# Editing an antibody Fv against a eukaryotic tautomerase

The target was a eukaryotic tautomerase.

Target sequence: MPTVTIDTSATIADTAVPELINAMSLVLSKAAGAPPEHVHINLRTACTMTWGSKLGGRDGNPHTAQLRLTLGSPLEAAPKNAIITGICELLAPHVPKASTQFYFENVSIDNLAIDGLLLPDLIARDAPKA

Starting antibody Fv: VH: QVQLQQSGAELVKPGASVKLSCKASGYTFTRYEIYWVKQRPGQGLEWIGEIFPLFDFTNFNEKFKSKATLTVDKSSSTAYMQLSSLTSEDSAVYYCTRQNHDSYWGQGTLVTVSA VL: DIQMTQSPASLSVSVGETVTITCRASENIWKTLAWYQQKQGKSPQLLVYAASKLADGVPSRFSGSGSGTQYSLKINSLQSEDFGSYYCQHSYKYPHTFGGGTKLEIK

Predicted structure:
């Protein structure tokens, strides 16, 4: 159940977003070992953001992006590097990798809720009956 | 429009290899995965494996791991499946498909393994 | 491997009836379930993904439901073009196995 919040100063055309989001979801899915349906992306474009104390994408300053990945368990370095490389390649038309930041955060499944239930309670509800 | 055009029917001898193609058009090839599916005559569907062209990620049903090899050619937007050491059990229709909230399937390639 | 047990294997029904097809997974698949329709001599077509979401262009008489290990496809007011074979498939873990299929025949 990886969740990604992406903020970028870059403008991305609405018509390009579906393919971009699909590819980002696949990168996360394959690297993190989660089904694509369990990957959730929150994309914000055209954000007012600084890079090097100047506005991203203005007056010759490069565009910037910040990605915050929330994961149920820590990833090893190799899966993290796959995510970084894949996302940077997908963002390359819009944002240089040099100004793209990644934050890998962990949240215990005990602190996750969906469908109105904490995840342990949802697991117990959906368990096969004997 | 999204299309997956598969190569034509193959008649091959036991022990040979065959390479099937699946040419994609109408979308950005590297941004979607391709599945390969087997269907023997009068039988159900079997998942063979997948390939994600962005960084050549593959995964297989263990049943097919030594039988099938999946590759892509990004410059021609084409996915390939090579089947090796063919037997009569490999006679089937083989589909390529792109999945993600939509379903796009190739028309299928009939492979017939006959002495 | 996660086993997908689909039932019934075949069903003979009339136009206008309501049909339910079930698919049981050997373990929790967390709604990573798709339903496909295949008409004789044609490629399969996606009906439902993520257990309950209709694919584009699929008529609203189709619906999917379920969670955990139990999933269903319902067809309200069956139409003549709905006859064919139906398959479930999970995508939770590798391999992404299909159910055995349900053949829906005209009575």
């Amino acid at each position: 159940m990886p969740t990604v919040t992406i903020d970028t100063s870059a403008t991305i055309a609405d018509t390009a977003v579906p393919e971009l989001i699909n590819a980002m979801s696949l990168v996360l899915s394959k690297a993190a070992g989660a089904p694509p349906e369990h990957v959730h992306i929150n994309l914000r474009t055209a954000c007012t953001m600084t890079w090097g104390s100047k506005l991203g994408g203005r007056d010759g300053n490069p565009h910037t992006a910040q990605l915050r990945l929330t994961l149920g368990s820590p990833l090893e370095a190799a899966p993290k590097n796959a995510i970084i490389t894949g996302i940077c390649e997908l963002l390359a038309p819009h944002v240089p990798k040099a100004s793209t930041q990644f934050y890998f955060e962990n949240v215990s499944i005990d602190n996750l809720a969906i469908d109105g239930l904490l995840l342990p309670d949802l697991i117990a509800r959906d368990a096969p009956k004997a | 429009q999204v299309q997956l055009q598969q190569s034509g029917a193959e008649l091959v001898k036991p022990g040979a290899s065959v390479k099937l193609s699946c040419k994609a058009s109408g979308y950005t090839f590297t941004r979607y995965e391709i599945y390969w599916v087997k269907q023997r005559p009068g039988q159900g569907l079997e998942w063979i494996g997948e390939i994600f062209p962005l960084f050549d990620f593959t995964n297989f049903n263990e049943k097919f791991k030594s039988k099938a090899t999946l590759t892509v050619d990004k410059s021609s937007s084409t996915a390939y499946m090579q089947l090796s050491s063919l037997t009569s059990e490999d006679s089937a229709v083989y589909y390529c498909t792109r999945q993600n909230h939509d379903s796009y399937w190739g028309q299928g390639t009939l492979v017939t393994v006959s002495a | 491997d996660i086993q997908m047990t689909q039932s019934p294997a075949s069903l003979s029904v009339s136009v206008g009836e309501t049909v339910t097809i079930t698919c049981r997974a050997s373990e929790n698949i967390w709604k990573t379930l798709a339903w496909y329709q295949q008409k004789q001599g044609k490629s399969p077509q996606l009906l439902v993904y993520a257990a309950s979401k209709l694919a584009d262009g699929v008529p609203s008489r189709f619906s999917g439901s379920g969670s955990g290990t139990q999933y269903s496809l319902k067809i309200n007011s069956l139409q003549s073009e709905d006859f064919g074979s139906y398959y479930c498939q999970h995508s939770y873990k590798y391999p992404h196995t299909f159910g055995g299929g349900t053949k829906l025949e005209i009575k």

All structures and outcomes described here come from computed predictions, and no affinity was measured.

## Heavy-chain CDR-H2 and light-chain CDR-L3

The first candidate carried heavy-chain Leu54Phe (residues are numbered sequentially along each chain). The leucine, in CDR-H2, had rested against the target's Leu90. Relative to the starting design, Leu54Phe was predicted to bind better, and it became the working design.

The phenylalanine kept Leu90 and also reached the target's Val27, Gly86 and Glu89. Glycine leaves room on a helix surface, and the broad ring probably filled this largely nonpolar patch better than leucine had. Heavy-chain Phe52 meanwhile traded the target's Val27 for Ala23, and light-chain Ser67 gained a hydrogen bond to the target's Asp126.

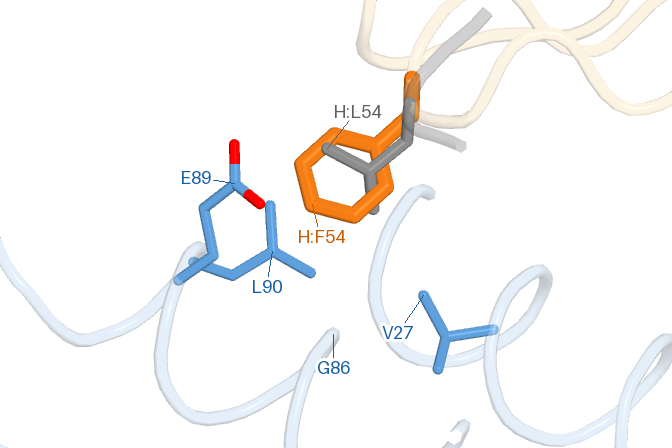
Heavy-chain Leu54Phe beside the target's Val27, Gly86, Glu89 and Leu90, with the old side chain in gray, the new one in orange and target residues in blue. In every panel, a dashed line is a polar contact in that particular model; the text follows the consensus of the predictions, so the two can differ.

Next came light-chain Tyr92Phe in CDR-L3, where the tyrosine lay against the target's Pro35 and His38. When this edit was introduced, the modelled complex was about as tight as before, and the working design kept its tyrosine. Phenylalanine touched the same residues, suggesting that the hydroxyl had added little.

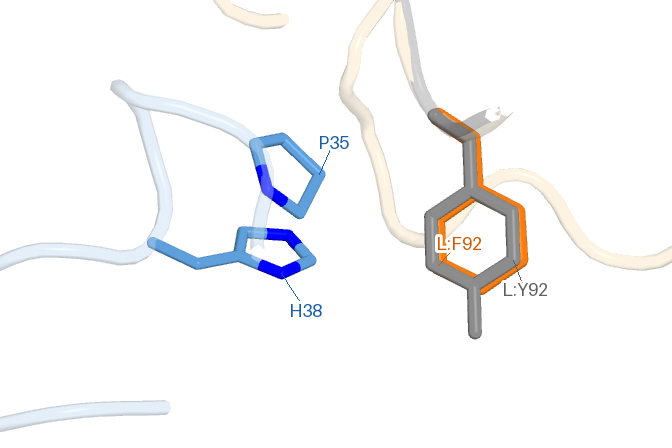
Light-chain Tyr92Phe with the target's Pro35 and His38.

## Heavy-chain CDR-H1

Heavy-chain Tyr27Lys replaced a residue that only grazed the target's Glu19. Against the working design, this candidate lost heavily on predicted affinity and was dropped.

The candidate could not be placed on the target with any confidence, so contacts offer no explanation. An aromatic residue here often supports the shape of CDR-H1, and a flexible, charged lysine may have removed that support.

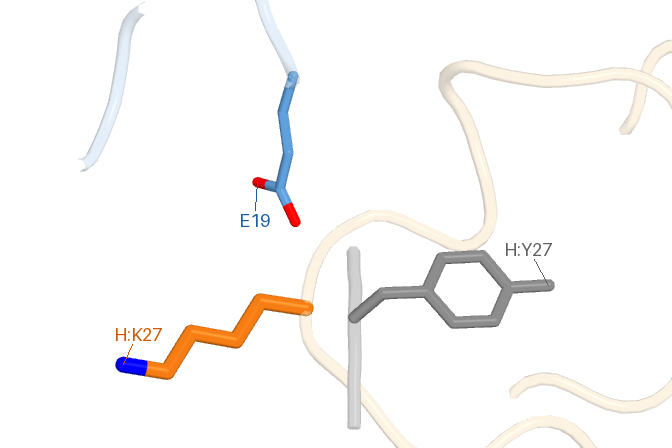
Heavy-chain Tyr27Lys, overlaid on the earlier design's pose, with the target's Glu19.

Heavy-chain Arg31His altered a residue that packed against the target's Glu19, Ala23 and Leu90 and made a backbone hydrogen bond to Asn22. The edit was a predicted gain for binding and joined the working design.

Histidine kept all these interactions, while heavy-chain Phe52 lost touch with the target's Ala23, so the contacts did not account for the gain. Perhaps a compact, mostly neutral ring sat more comfortably beside alanine and leucine than a long, charged chain.

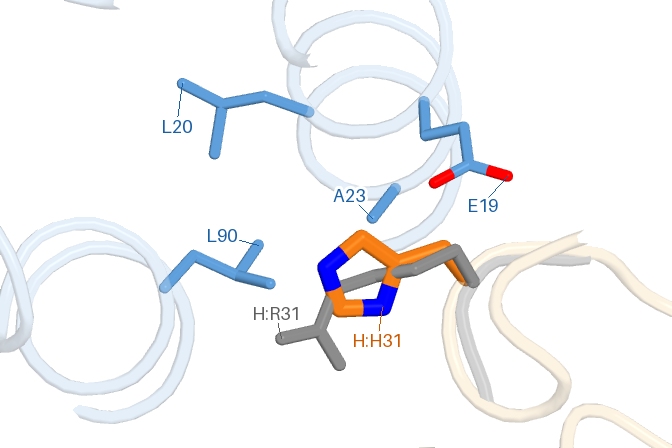
Heavy-chain Arg31His with the target's Glu19, Leu20, Ala23 and Leu90.

Heavy-chain Glu33Asp shortened a side chain that touched the target's Leu26 and formed a salt bridge with Lys30. In this candidate, the binder's computed hold on the target was essentially unchanged, and glutamate stayed.

Aspartate preserved both interactions, and heavy-chain Phe52 picked up contact with the same lysine. The target's Lys30 was probably flexible enough to meet an acid of either length.

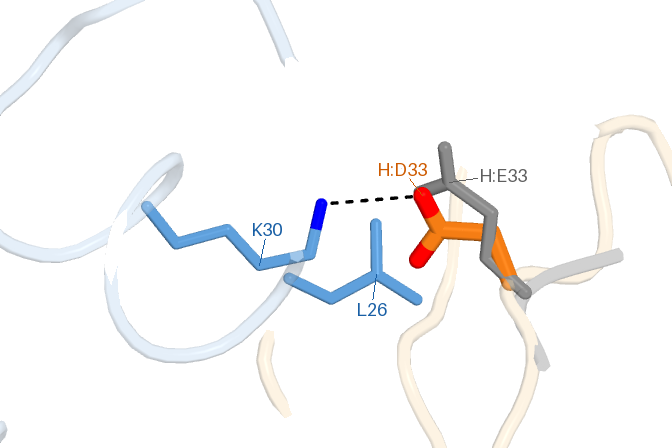
Heavy-chain Glu33Asp with the target's Leu26 and Lys30.

The following candidate was heavy-chain Thr28Tyr. The threonine had hydrogen-bonded to the target's Glu19 through both backbone and side chain. Relative to the working design, Thr28Tyr was expected to bind worse, and it was set aside.

Only the backbone bond survived. Tyrosine also has a hydroxyl, but carries it much farther from the main chain, probably too far to serve the same glutamate.

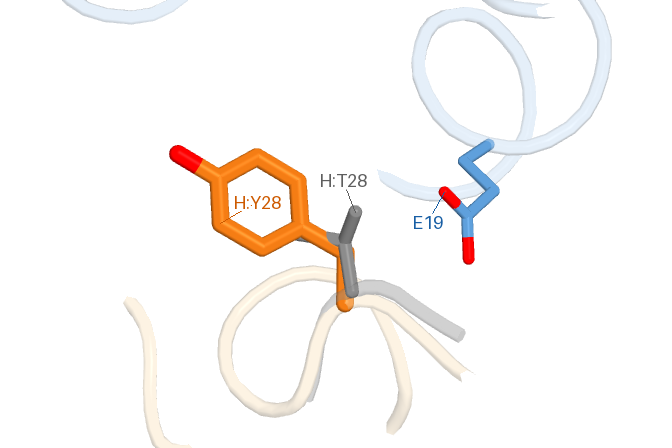
Heavy-chain Thr28Tyr with the target's Glu19.

Heavy-chain Tyr32Leu removed a ring that lay against the target's Glu19 and Asn22. With this edit, the predicted complex was far weaker, so the tyrosine remained.

Leucine merely brushed the target's Glu19, Asn22 and Leu26. The likely reason was shape: a shorter, branched side chain could not supply the flat surface that the ring had presented to this helix.

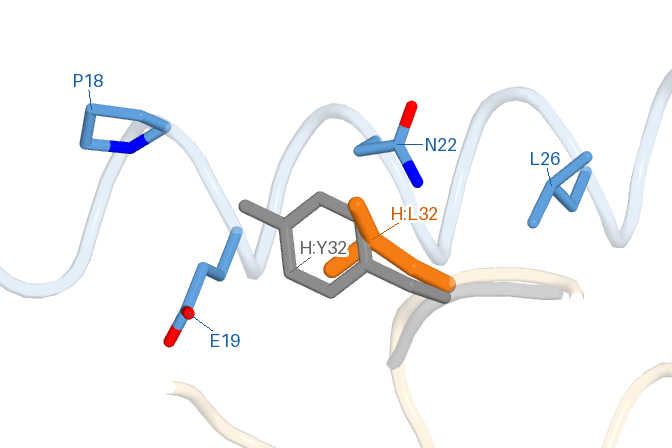
Heavy-chain Tyr32Leu with the target's Pro18, Glu19, Asn22 and Leu26.

## The surfaces around the target's Val27 and Pro35

One candidate combined heavy-chain Phe55Leu with light-chain Thr32Val and Tyr92Met. Heavy-chain Phe55, in CDR-H2, had touched the target's Val27 and Gly86. Light-chain Thr32, in CDR-L1, had met the target's Pro35, Glu37 and His38, and light-chain Tyr92 had shared Pro35 and His38. Against the working design, the combination won on predicted affinity, and all three edits were carried forward.

Heavy-chain Leu55 now lay against the target's Val27 and Lys30, while both new light-chain residues kept their predecessors' partners. Heavy-chain Phe52 regained the target's Ala23, and light-chain Ser91 lost its hydrogen bond to the target's Glu37. Valine and methionine may have suited the nonpolar proline ring, but no edit was tested alone, so none can be given the credit.

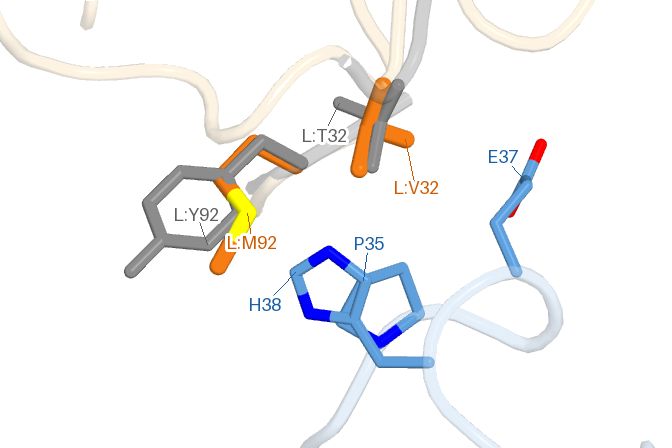
Light-chain Thr32Val and Tyr92Met with the target's Pro35, Glu37 and His38.

Light-chain Met92Leu then replaced the methionine resting on the target's Pro35 and His38. The edit was roughly binding-neutral in the prediction and was not adopted.

Leucine retained the proline but no longer packed against the histidine. Together with Tyr92Phe, this suggested a tolerant position, where several hydrophobic shapes could cover the proline.

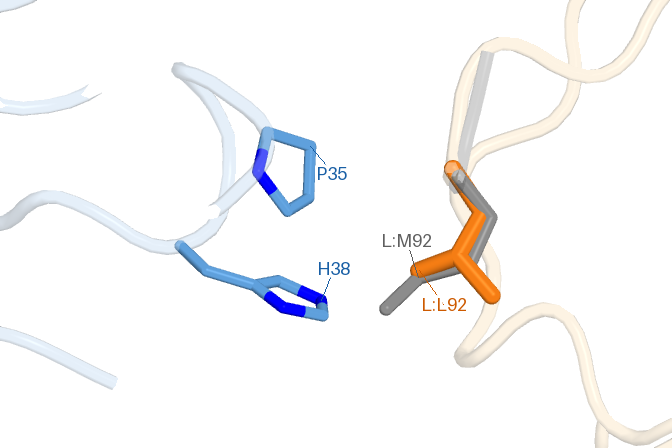
Light-chain Met92Leu with the target's Pro35 and His38.

## CDR-H2 beside the target's Lys30

Heavy-chain Phe57Arg exchanged a ring that leaned on the target's Lys30. The candidate's modelled hold on the target was about the same, and the working design stood.

Arginine still packed against the lysine. Like charges might have been expected to repel, but long side chains can touch along their stems while their tips point into solvent.

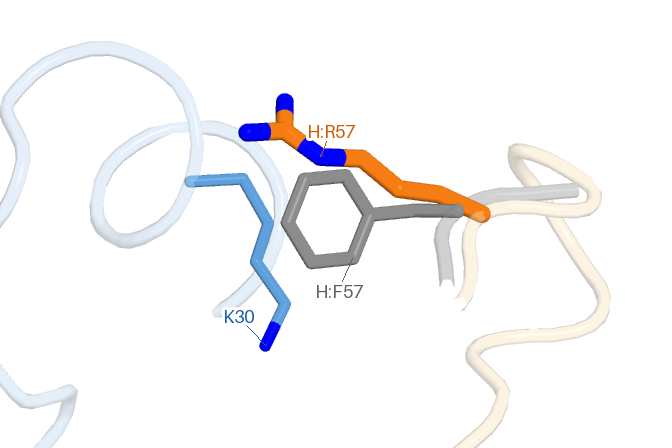
Heavy-chain Phe57Arg with the target's Lys30.

Heavy-chain Phe57Asp put the opposite charge in place of the same ring beside the target's Lys30. Relative to the working design, it was predicted to bind about equally well, and phenylalanine was again retained.

Aspartate packed against the lysine and formed a salt bridge with it. Heavy-chain Phe52 also reached that lysine, and light-chain Lys31 paired with the target's Asp115. However, heavy-chain His31 lost the target's Leu90, and heavy-chain Leu55 lost the target's Val27 and Lys30. These shifts may have cancelled out, or the lysine, already paired with heavy-chain Glu33 and Glu50, may have had little use for another acid.

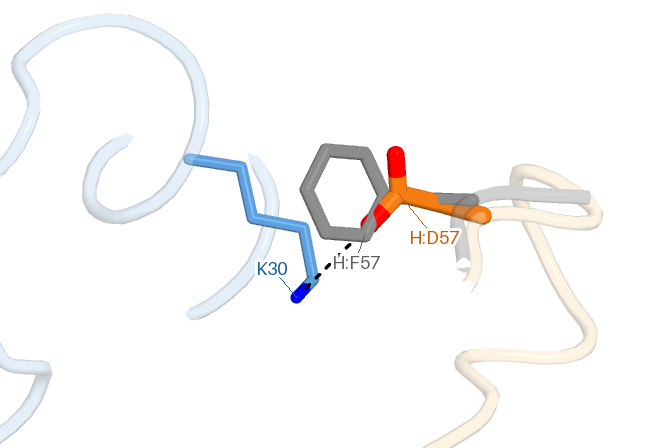
Heavy-chain Phe57Asp with the target's Lys30.

## The target's Glu19–Lys30 helix and neighbouring loop

Heavy-chain Tyr32Asp returned to the ring that covered the target's Glu19 and Asn22. When this edit was introduced, the computed complex was weaker, and the candidate was discarded.

Aspartate hydrogen-bonded to the asparagine but gave up the packing. Heavy-chain Phe52 and Leu55 also slipped off the target's Ala23 and Val27, respectively. A negative charge near the target's Glu19 may have hurt, but neutral leucine had also fared poorly here, making loss of the ring the simpler shared explanation.

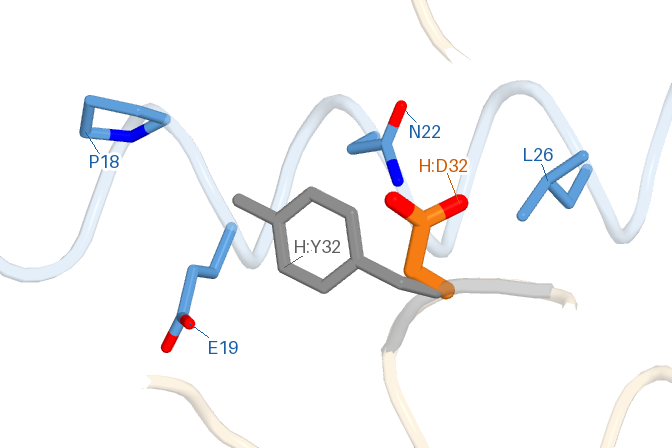
Heavy-chain Tyr32Asp with the target's Pro18, Glu19, Asn22 and Leu26.

Another candidate joined heavy-chain Phe52Trp with light-chain Val32His and Ser91Phe. Heavy-chain Phe52, in CDR-H2, had packed against the target's Ala23 and Leu26. Light-chain Val32 had touched the target's Pro35, Glu37 and His38, while light-chain Ser91, in CDR-L3, had only skimmed Pro35 and Glu37. Against the working design, this combination lost by a wide margin on predicted affinity, and none of it was kept.

The tryptophan extended its reach to the target's Val27 and Lys30. The histidine kept valine's partners and added a hydrogen bond to the target's His38, whereas the new phenylalanine found no stable partner on the target. Heavy-chain His31 lost the target's Leu90, and heavy-chain Leu55 lost the target's Val27 and Lys30. Every edit added bulk, so crowding was plausible, though it could not be traced to any one of them.

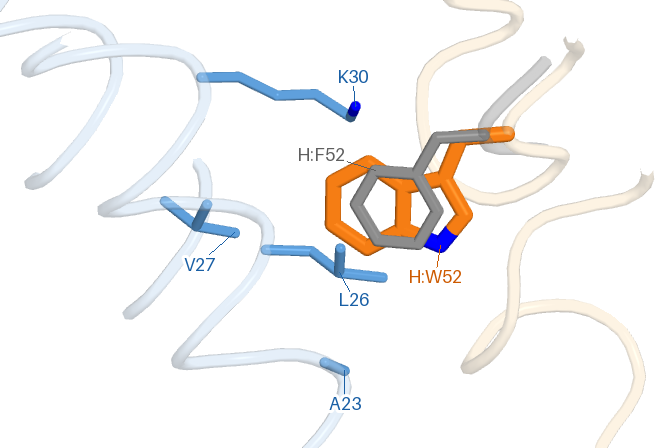
Heavy-chain Phe52Trp with the target's Ala23, Leu26, Val27 and Lys30.

Heavy-chain His31Lys replaced the ring that touched the target's Glu19, Ala23 and Leu90, at a position whose backbone bonded to Asn22. The edit was a predicted loss for binding, and histidine stayed.

Lysine kept these interactions except the one with Leu90. Arginine had reached that leucine yet also trailed histidine, so this site probably disfavored long, positively charged side chains, despite the nearby glutamate.

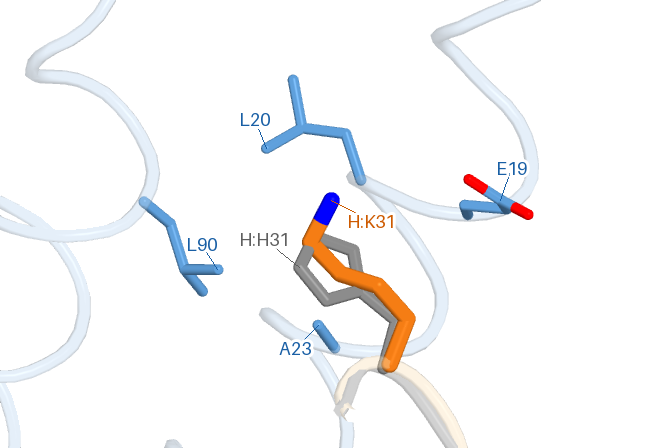
Heavy-chain His31Lys with the target's Glu19, Leu20, Ala23 and Leu90.

## The whole interface

The best design overall carried heavy-chain Arg31His, Leu54Phe and Phe55Leu with light-chain Thr32Val and Tyr92Met. It was predicted to bind far better than the start, with a confidently modelled interface.

Final sequence: VH: QVQLQQSGAELVKPGASVKLSCKASGYTFTHYEIYWVKQRPGQGLEWIGEIFPFLDFTNFNEKFKSKATLTVDKSSSTAYMQLSSLTSEDSAVYYCTRQNHDSYWGQGTLVTVSA VL: DIQMTQSPASLSVSVGETVTITCRASENIWKVLAWYQQKQGKSPQLLVYAASKLADGVPSRFSGSGSGTQYSLKINSLQSEDFGSYYCQHSMKYPHTFGGGTKLEIK

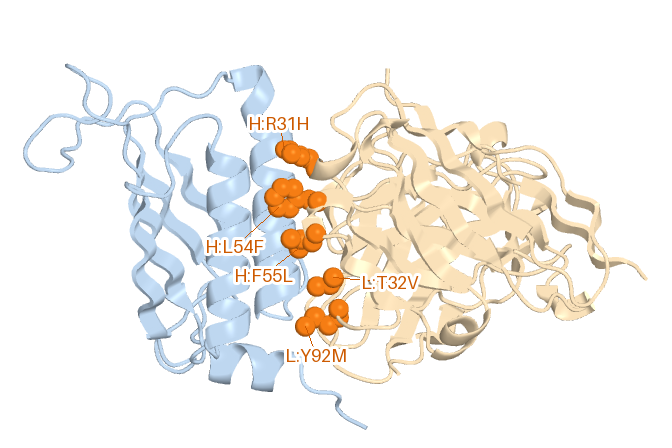
The final complex, with the target in pale blue, the binder in pale orange and side chains that differ from the start as orange spheres.

Along the target's Glu19–Lys30 helix, the predictions favored a short hydrogen-bonding side chain at heavy-chain 28, histidine at 31 and the tyrosine ring at 32. They also favored phenylalanine at heavy-chain 54, spanning the target's Val27 and Leu90. The target's Lys30 accepted either acid at heavy-chain 33, while heavy-chain 57 tolerated a ring or either charge.

Around the target's Pro35 and His38, the favored design used nonpolar side chains at light-chain 32 and 92, the latter with latitude in shape. Light-chain Trp30 contacted the target's His38, Leu119, Leu122 and Ile123, and heavy-chain Glu50 and light-chain Tyr94 engaged the target's Lys30, but these residues were never varied.

The predictions argued against lysine at heavy-chain 27, long cations at 31, tyrosine at 28, losing the ring at 32, and enlarging heavy-chain 52 together with light-chain 32 and 91. An added salt bridge or hydrogen bond did not guarantee better predicted binding when packing was lost along with it.